Interviewer: What surface does this 73-residue minibinder cover on its target, a pyridoxamine 5'-phosphate oxidase-related FMN-binding protein from Natrialba?

The target sequence is: MTQRKRPETQPLGDGNATAWTDARGRLAAADYYWLATVHSDGRPHVRPLLAVWVADAMYFCSGAATRKSGYLTAVPSCSLATETDTFHFVVEGEATKRSDETALQDVAGAYATKYEWEVEVRDGAFYAAGAPTAGEPPYEVYEVTPETVFGFGLDASVSSTRWQFE

The starting binder is: QELYNLAAFKSFEGLYEALRAFYERYRSELIKAEAVSLRRALEFPPDDEEDREEWRESVLRIAAAFEARLRAR

Co-folded model of the target and the binder:
């Protein structure tokens, strides 16, 4: 099934919907995100983390022995939420590990630009002495391709919007 | 300039308070990844023991990398 690059856009209220390209820039600029995963006992597990947007997806990294890596291996469904000055965003999708060199170099570049964090890309993962994530290296890189994104408007000047990619 | 020995604090509560002092003293010298991560660690500490162990490991790793960078300049 081919993932759509341009979503179907729906206002959630009476105002005009916001175009995805504008919303994407705002989503990508947020300093940190809340990752929600499915706990081993079915409860939600929610922790803050750093993430970047590259091409058509959100990315984050995690040590393989961490709780979130274990939860995502068992159930890849997740959400990433954040607040910006225009919207509260919720990104819904599935987390997929990426190990190909080109993708990891692009993600490493995004981390360096956004967070000043420099990593070595090696053997399909990130290595660094001080990582802004739990666990020891190697840090596995997860891709979350949006299935649905919501933007809940913060004032009357923007309508809450749903962007549907699948 | 005195650096904290965060690893010496064995309890969650002791490490949390030491981290707060560490962050307030050094916040202007942290790179963005460090500053954002440590601020979230202080604002949203976990109350589950397994999450607290991961929290401890992360905090200590970030602080050690910062301290190594300071000593290298």
């Amino acid at each position: 099934m081919t993932q759509r690059k341009r979503p179907e856009t729906q206002p959630l209220g009476d105002g005009n919907a916001t175009a995805w390209t504008d919303a994407r820039g705002r989503l990508a600029a947020a300093d940190y995100y809340w990752l929600a995963t499915v706990h081993s006992d079915g409860r939600p597990h929610v922790r803050p983390l750093l993430a970047v947007w590259v091409a058509d997806a959100m990315y984050f990294c995690s040590g393989a022995a961490t709780r979130k890596s274990g939860y995502l291996t068992a159930v890849p469904s997740c959400s990433l939420a954040t607040e910006t000055d225009t919207f509260h965003f919720v990104v819904e999708g599935e987390a997929t590990k990426r190990s190909d060199e080109t993708a990891l170099q692009d993600v490493a570049g995004a981390y360096a630009t956004k967070y000043e964090w420099e990593v070595e890309v090696r053997d399909g993962a990130f290595y660094a002495a001080g990582a802004p994530t739990a666990g020891e290296p190697p840090y596995e890189v997860y891709e979350v391709t949006p299935e649905t994104v919501f933007g809940f408007g913060l004032d009357a000047s923007v309508s809450s919007t749903r962007w549907q990619f699948e | 300039q005195e650096l904290y020995n965060l690893a010496a604090f064995k309890s969650f509560e002791g490490l949390y308070e030491a981290l707060r002092a560490f962050y307030e003293r050094y916040r202007s010298e942290l790179i963005k990844a460090e500053a954002v991560s440590l601020r979230r660690a202080l604002e949203f500490p976990p109350d589950d023991e397994e999450d607290r162990e991961e929290w401890r490991e992360s905090v200590l790793r970030i602080a050690a990398a910062f301290e190594a960078r300071l000593r290298a300049r």

Designer: It covers a patch of strands and loops around target Tyr32, Trp34 and Pro48, a basic area at Arg47 and Arg67, the stretch from Tyr115 to Trp117, and a loop around Pro132. All structures and outcomes here are computed predictions, untested by experiment.

Interviewer: The first variant is V36M/R40E. In the binder's second helix, Val36 rests on target Leu50, and Arg40 on target Tyr32 and Pro48. Does it hurt or help binding?

Designer: It hurts badly in the prediction, and the binder finds no reliable placement. A longer side chain at 36 or the reversed charge at 40 could be responsible.

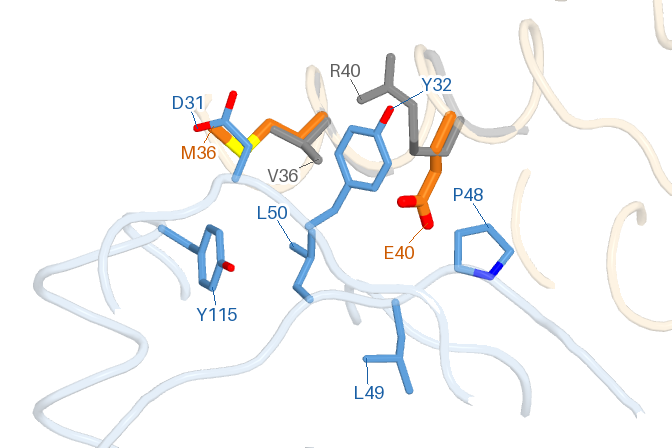
V36M/R40E, with old side chains gray, new ones orange, and target residues including Tyr32, Pro48 and Leu50 blue. Dashes in these pictures mark polar contacts in a single prediction; the text counts only contacts that most of the models share.

Interviewer: Binder Lys32 forms a salt bridge with target Asp31. Binder Ala33 makes a backbone hydrogen bond with target Tyr115 and nestles against Trp117 and Pro132. In which direction does K32E/A33R push binding?

Designer: Steeply downward, as modelled, with no trustworthy bound arrangement. Glutamate probably repels target Asp31, and arginine may not fit where alanine sits.

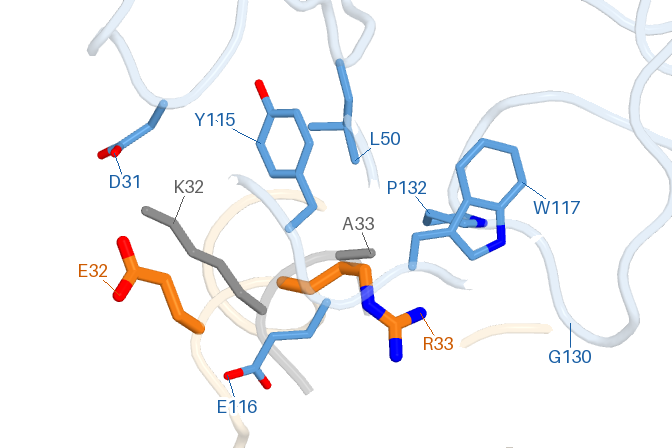
K32E/A33R beside target Asp31, Tyr115, Trp117 and Pro132.

Interviewer: I31M/R40S changes the binder's loop residue Ile31, which leans on target Glu116, and Arg40, over target Tyr32 and Pro48. Does the binder hold on any differently?

Designer: Yes, it is predicted to lose hold. Met31 only grazes the target, Ser40 keeps target Pro48 but not Tyr32, and binder Lys32 loses its salt bridge. Looser packing may explain the decline.

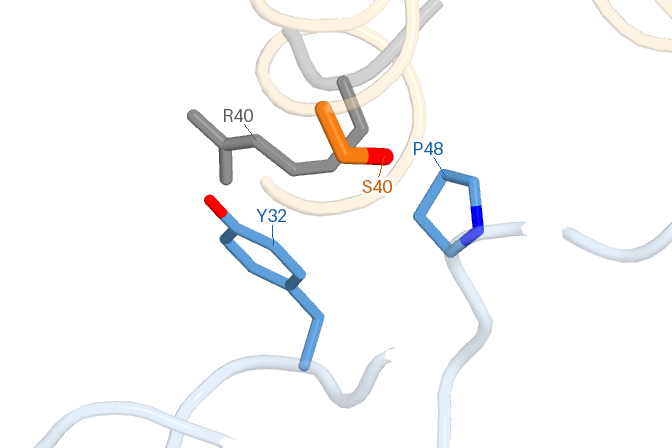
R40S with target Tyr32 and Pro48.

Interviewer: Binder Asp48, in a loop, pairs with target Arg67, and binder Ala65, in the third helix, touches target Gly130. D48N/A65K: keep or toss?

Designer: Toss; predicted binding worsens greatly. Binder Lys65 reaches target Ala129 as well as Gly130, but binder Asn48 has no lasting partner. Removing a charge beside target Arg67 may outweigh the contacts gained.

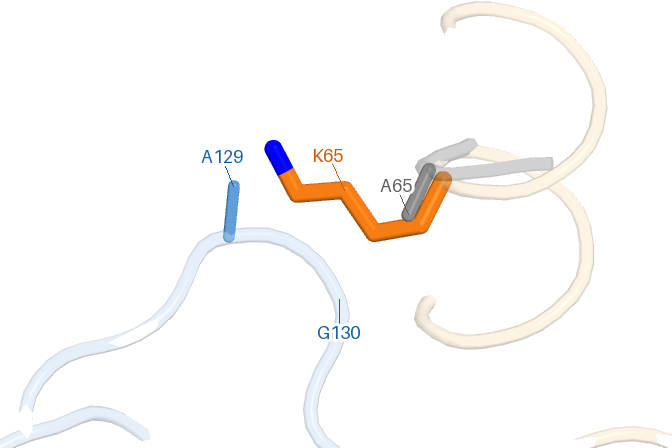
A65K next to target Ala129 and Gly130.

Interviewer: Binder Glu54 lies against target Thr66 and hydrogen-bonds to the Arg67 backbone. Binder Arg61 bonds to the backbone of target Gly135 and touches Glu136. Does E54M/R61V hurt or help?

Designer: It hurts severely, with no dependable complex predicted. Neither new side chain can replace those hydrogen bonds, which is a plausible cause.

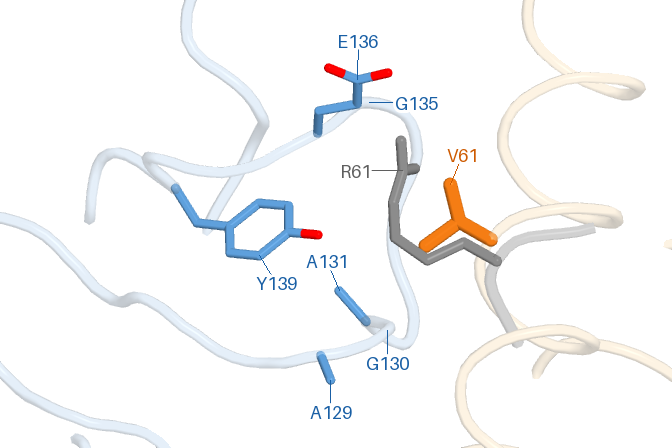
R61V near target Ala131, Gly135 and Glu136.

Interviewer: R61S/I62T changes that same arginine along with binder Ile62, which sits on target Pro132. Which way does binding move?

Designer: Upward, in the prediction, so this becomes the current lead. Binder Ser61 and Thr62 both hydrogen-bond to the backbone of target Ala131, and binder Ser58 now meets target Ala134. Short hydroxyl side chains seem to suit a loop whose small residues leave its backbone accessible, though neither swap can be credited alone.

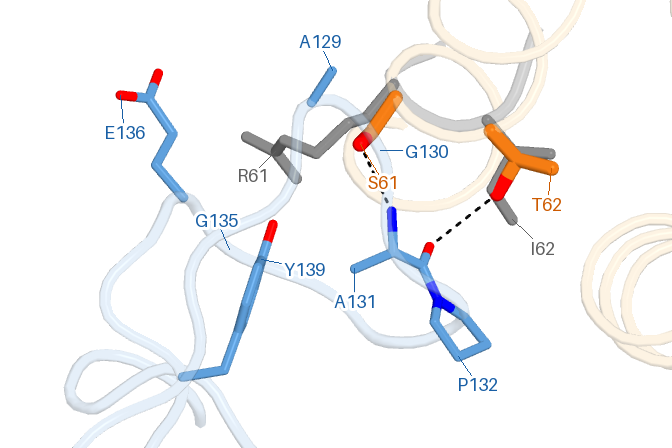
R61S/I62T alongside target Ala131, Pro132 and Gly135.

Interviewer: In the current lead, Arg40 touches target Tyr32, and the binder's loop residue Pro46 rests on target Arg47. Does R40Y/P46L change the hold?

Designer: Yes, the modelled hold is far weaker. Binder Tyr40 meets target Pro48 instead of Tyr32, and binder Leu46 makes no stable contact. Proline's rigidity may help shape that loop, and the tyrosine ring may fit poorly.

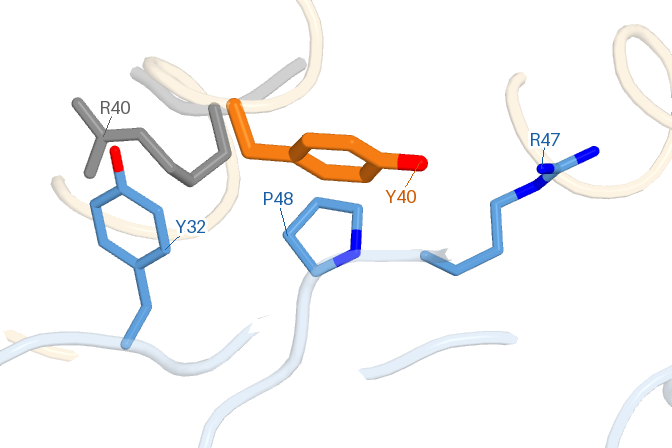
R40Y with target Tyr32, Arg47 and Pro48.

Interviewer: Binder Ser58 touches target Ala134, and binder Ala65 touches target Gly130. Keep or toss S58A/A65E?

Designer: Toss; computed binding worsens. Binder Ala58 only skims the target loop. Binder Glu65 reaches target Trp117, while binder Ala33 loses that contact, so the larger residue may be displacing a useful neighbour.

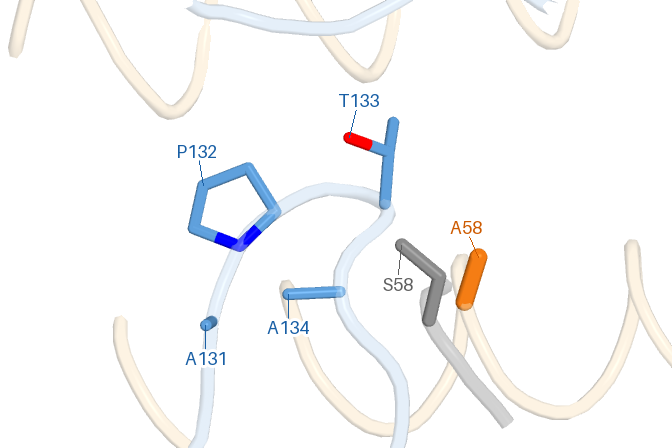
S58A beside target Ala131, Thr133 and Ala134.

Interviewer: Binder Glu50 and Asp51, early in the third helix, both form salt bridges with target Arg67, and Asp51 also bonds to target His45. Does E50R/D51E hurt or help?

Designer: It is predicted to hurt a great deal. Binder Arg50 puts positive charge near target Arg67, binder Glu51 turns to target Arg47, and binder Glu54 leaves target Thr66 and Arg67. Repulsion and altered reach probably disrupt this acidic cluster.

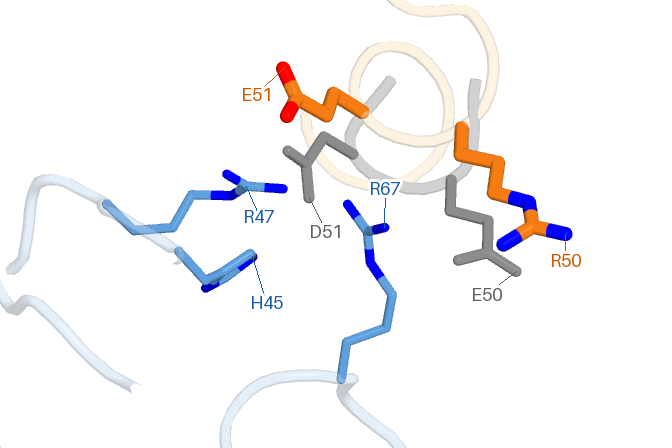
E50R/D51E with target His45, Arg47 and Arg67.

Interviewer: I31E/E54D alters binder Ile31, on target Glu116, and binder Glu54, on target Thr66, Arg67 and Ala134. Where does it push binding?

Designer: Sharply downward, with no convincing bound structure predicted. An acid at 31 may repel target Glu116, and aspartate may be too short to do glutamate's job at 54.

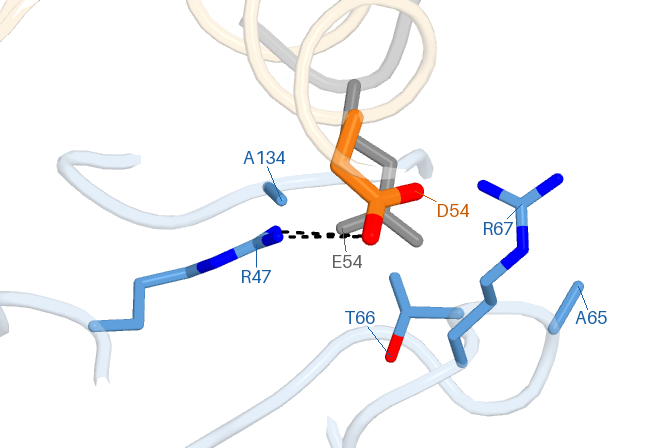
E54D near target Thr66, Arg67 and Ala134.

Interviewer: Binder Arg40 contacts target Tyr32, and binder Glu57 hydrogen-bonds to the backbone of target Gly135. Is the hold any different with R40Q/E57R?

Designer: Yes, it is expected to be much weaker. Binder Gln40 covers target Tyr32 and Pro48, but binder Arg57 finds no steady partner, and contact with target Ala134 disappears. The damage may lie along that loop, although the swaps are not tested separately.

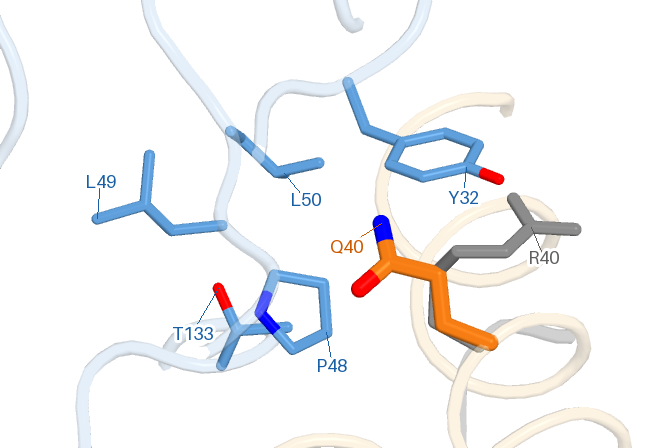
R40Q among target Tyr32, Pro48 and Leu50.

Interviewer: E50Y/E57Y replaces the binder glutamates that engage target Arg67 and Gly135. Keep or toss?

Designer: Toss; predicted binding falls a long way. Binder Tyr50 still lies against target Arg67 but cannot form a salt bridge, and binder Tyr57 merely brushes target Glu136. Aromatic bulk appears a poor substitute for these polar interactions.

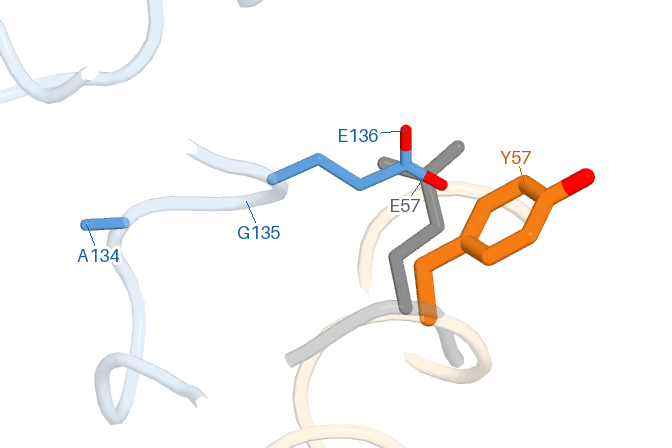
E57Y beside target Ala134, Gly135 and Glu136.

Interviewer: K32E/E54Q changes the binder lysine paired with target Asp31 and the glutamate bonded to the target's Arg67 backbone. Does it hurt or help?

Designer: It hurts greatly in the prediction, leaving the binder's position uncertain. As before with K32E, an acid facing target Asp31 is a likely problem, and losing the charge at 54 may add to it.

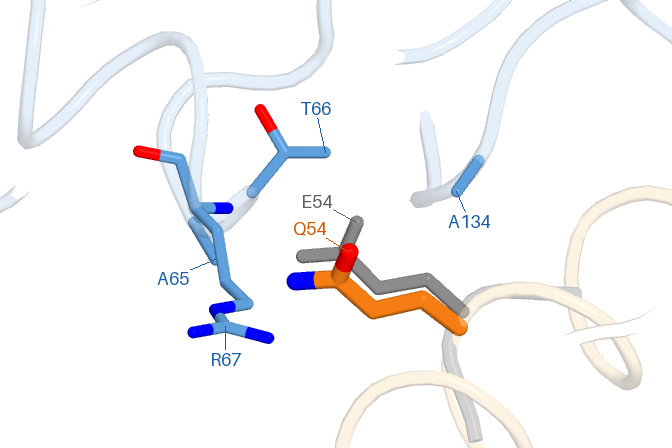
E54Q laid onto the earlier design's pose, with target Thr66, Arg67 and Ala134.

Interviewer: The binder's loop residue Phe44 lies on target Tyr32 and Trp34, with a backbone hydrogen bond to Arg47. Binder Glu54 meets target Thr66, Arg67 and Ala134. In which direction does F44V/E54D push binding?

Designer: Far downward, as computed. Binder Val44 retains only target Trp34, and binder Asp54 scarcely reaches target Arg67 and Ala134. Both side chains seem too short, even though the charge at 54 is preserved.

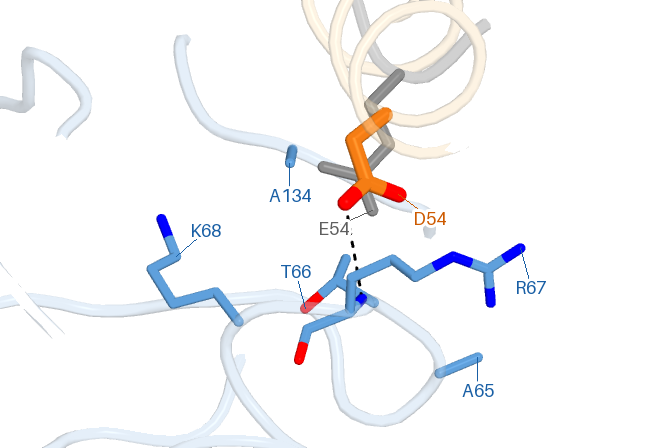
E54D with target Thr66, Arg67, Lys68 and Ala134.

Interviewer: Binder Ile31 and Pro46 rest on target Glu116 and Arg47, respectively. If we swap in I31D/P46V, does the binder hold differently?

Designer: Yes, its predicted hold is far poorer, and no clear docking emerges. Again an acid would sit near target Glu116, while losing proline may loosen the binder's loop.

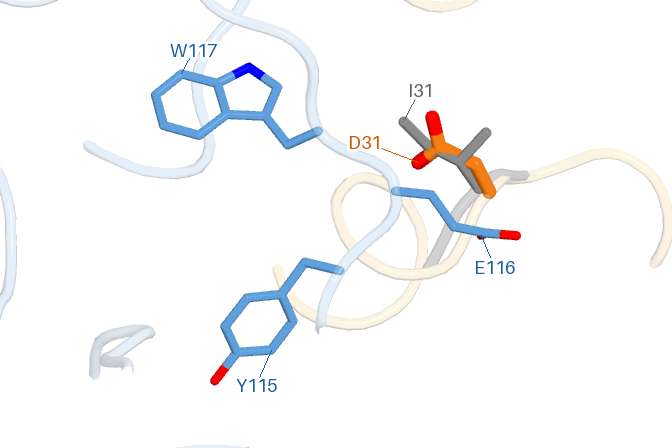
I31D laid onto the earlier design's pose, with target Tyr115, Glu116 and Trp117.

Interviewer: Binder Glu57 and Ser61 hydrogen-bond to the target backbone at Gly135 and Ala131, respectively. E57M/S61Q: keep or toss?

Designer: Toss; modelled binding is much worse. Binder Gln61 bonds to target Gly135 and Tyr139 instead, binder Met57 hardly reaches target Glu136, and packing against target Ala134 is lost. New hydrogen bonds apparently cannot make up for a poorer fit along the loop.

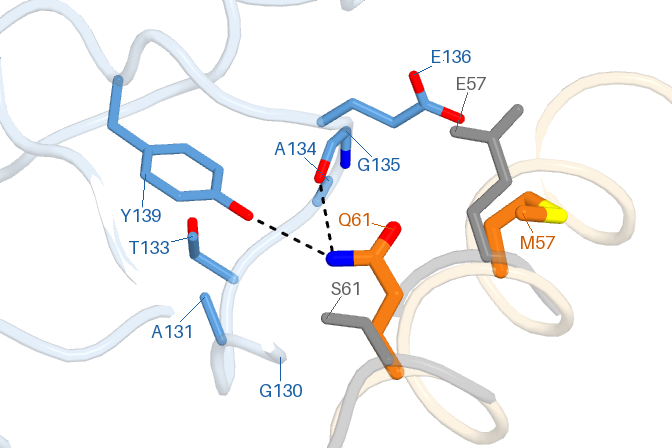
E57M/S61Q near target Ala131, Gly135, Glu136 and Tyr139.

Interviewer: Binder Ala33 is tucked against target Tyr115 and Trp117, and binder Ser61 bonds to target Ala131. Does A33L/S61Y hurt or help?

Designer: It hurts heavily, and the prediction gives no credible placement. Both swaps add bulk where the binder comes close to the target backbone, so crowding is a reasonable guess.

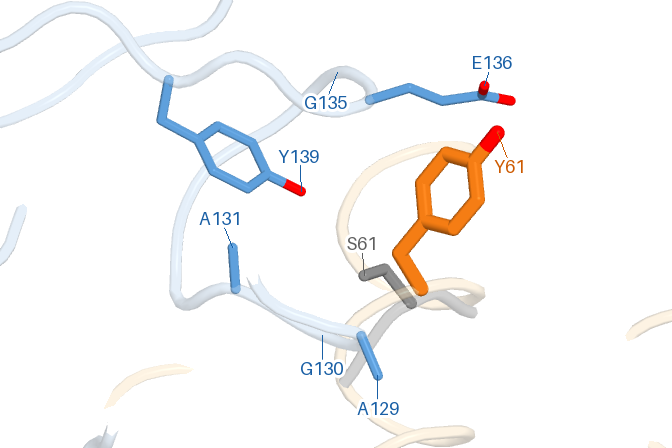
S61Y laid onto the earlier design's pose, with target Ala131, Gly135 and Tyr139.

Interviewer: Binder Asp51 engages target His45 and Arg67, while binder Ser58 touches target Ala134. Which way does D51G/S58R move binding?

Designer: Strongly downward, by prediction. Binder Gly51 loses both partners, binder Arg58 reaches to target Pro48, and binder Glu54 trades its bond to the target's Arg67 backbone for one to His45. The acidic cluster probably suffers, and glycine may also weaken the helix.

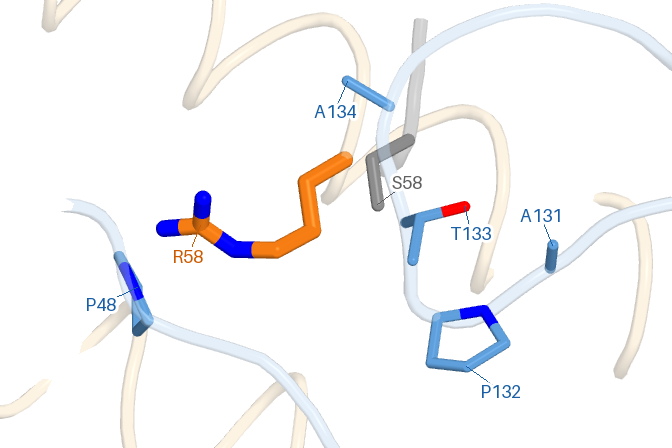
S58R with target Pro48, Pro132 and Ala134.

Interviewer: S28P/R40L changes Ser28 in the binder's first helix, which has no lasting target contact, and Arg40, on target Tyr32. Does the hold change?

Designer: Yes, it is predicted to hold on better, and this becomes the current lead. Binder Leu40 covers target Tyr32 and Pro48, binder Phe44 gains target Pro48, and binder Arg39 pairs with target Asp31, although binder Ser58 leaves target Ala134. Leucine plausibly suits this nonpolar patch. Binder Pro28 has no lasting contact either, but could contribute through backbone shape.

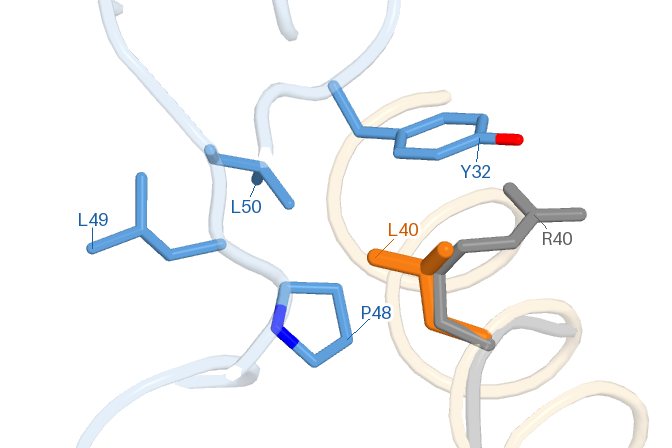
R40L among target Tyr32, Pro48, Leu49 and Leu50.

Interviewer: Which design comes out best overall?

Designer: The one carrying S28P/R40L/R61S/I62T, which is predicted to bind far better than the start, with a confidently modelled interface.

Its sequence is: QELYNLAAFKSFEGLYEALRAFYERYRPELIKAEAVSLRLALEFPPDDEEDREEWRESVLSTAAAFEARLRAR

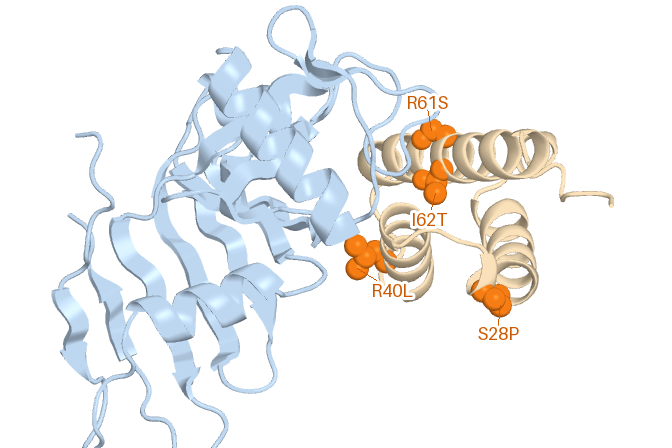
The whole final complex, with the target pale blue, the binder pale orange, and side chains that differ from the start as orange spheres.

Interviewer: What does this target want from a binder?

Designer: The predictions favor an acidic cluster of binder Asp48, Glu50, Asp51 and Glu54 around target Arg67, where length seems to matter as well as charge. Over target Tyr32, Trp34, Pro48 and Leu50, they favor nonpolar binder residues, namely Val36, Leu40 and Phe44, with binder Pro46 resting on target Arg47.

Near target Tyr115 and Glu116, they favor isoleucine at binder position 31, a positive lysine at 32 to meet target Asp31, and a small alanine at 33. Along the target loop around Ala131, they favor the binder's compact Ser61, Thr62 and Ala65, though Thr62's hydrogen bond is not evident in the final complex.

Because the swaps come in pairs, each preference is an inference. With that caution, the predictions argue against acids at binder positions 31 and 32, bulk at 33, 58, 61 or 65, and neutralizing, reversing or resizing the acids that surround target Arg67.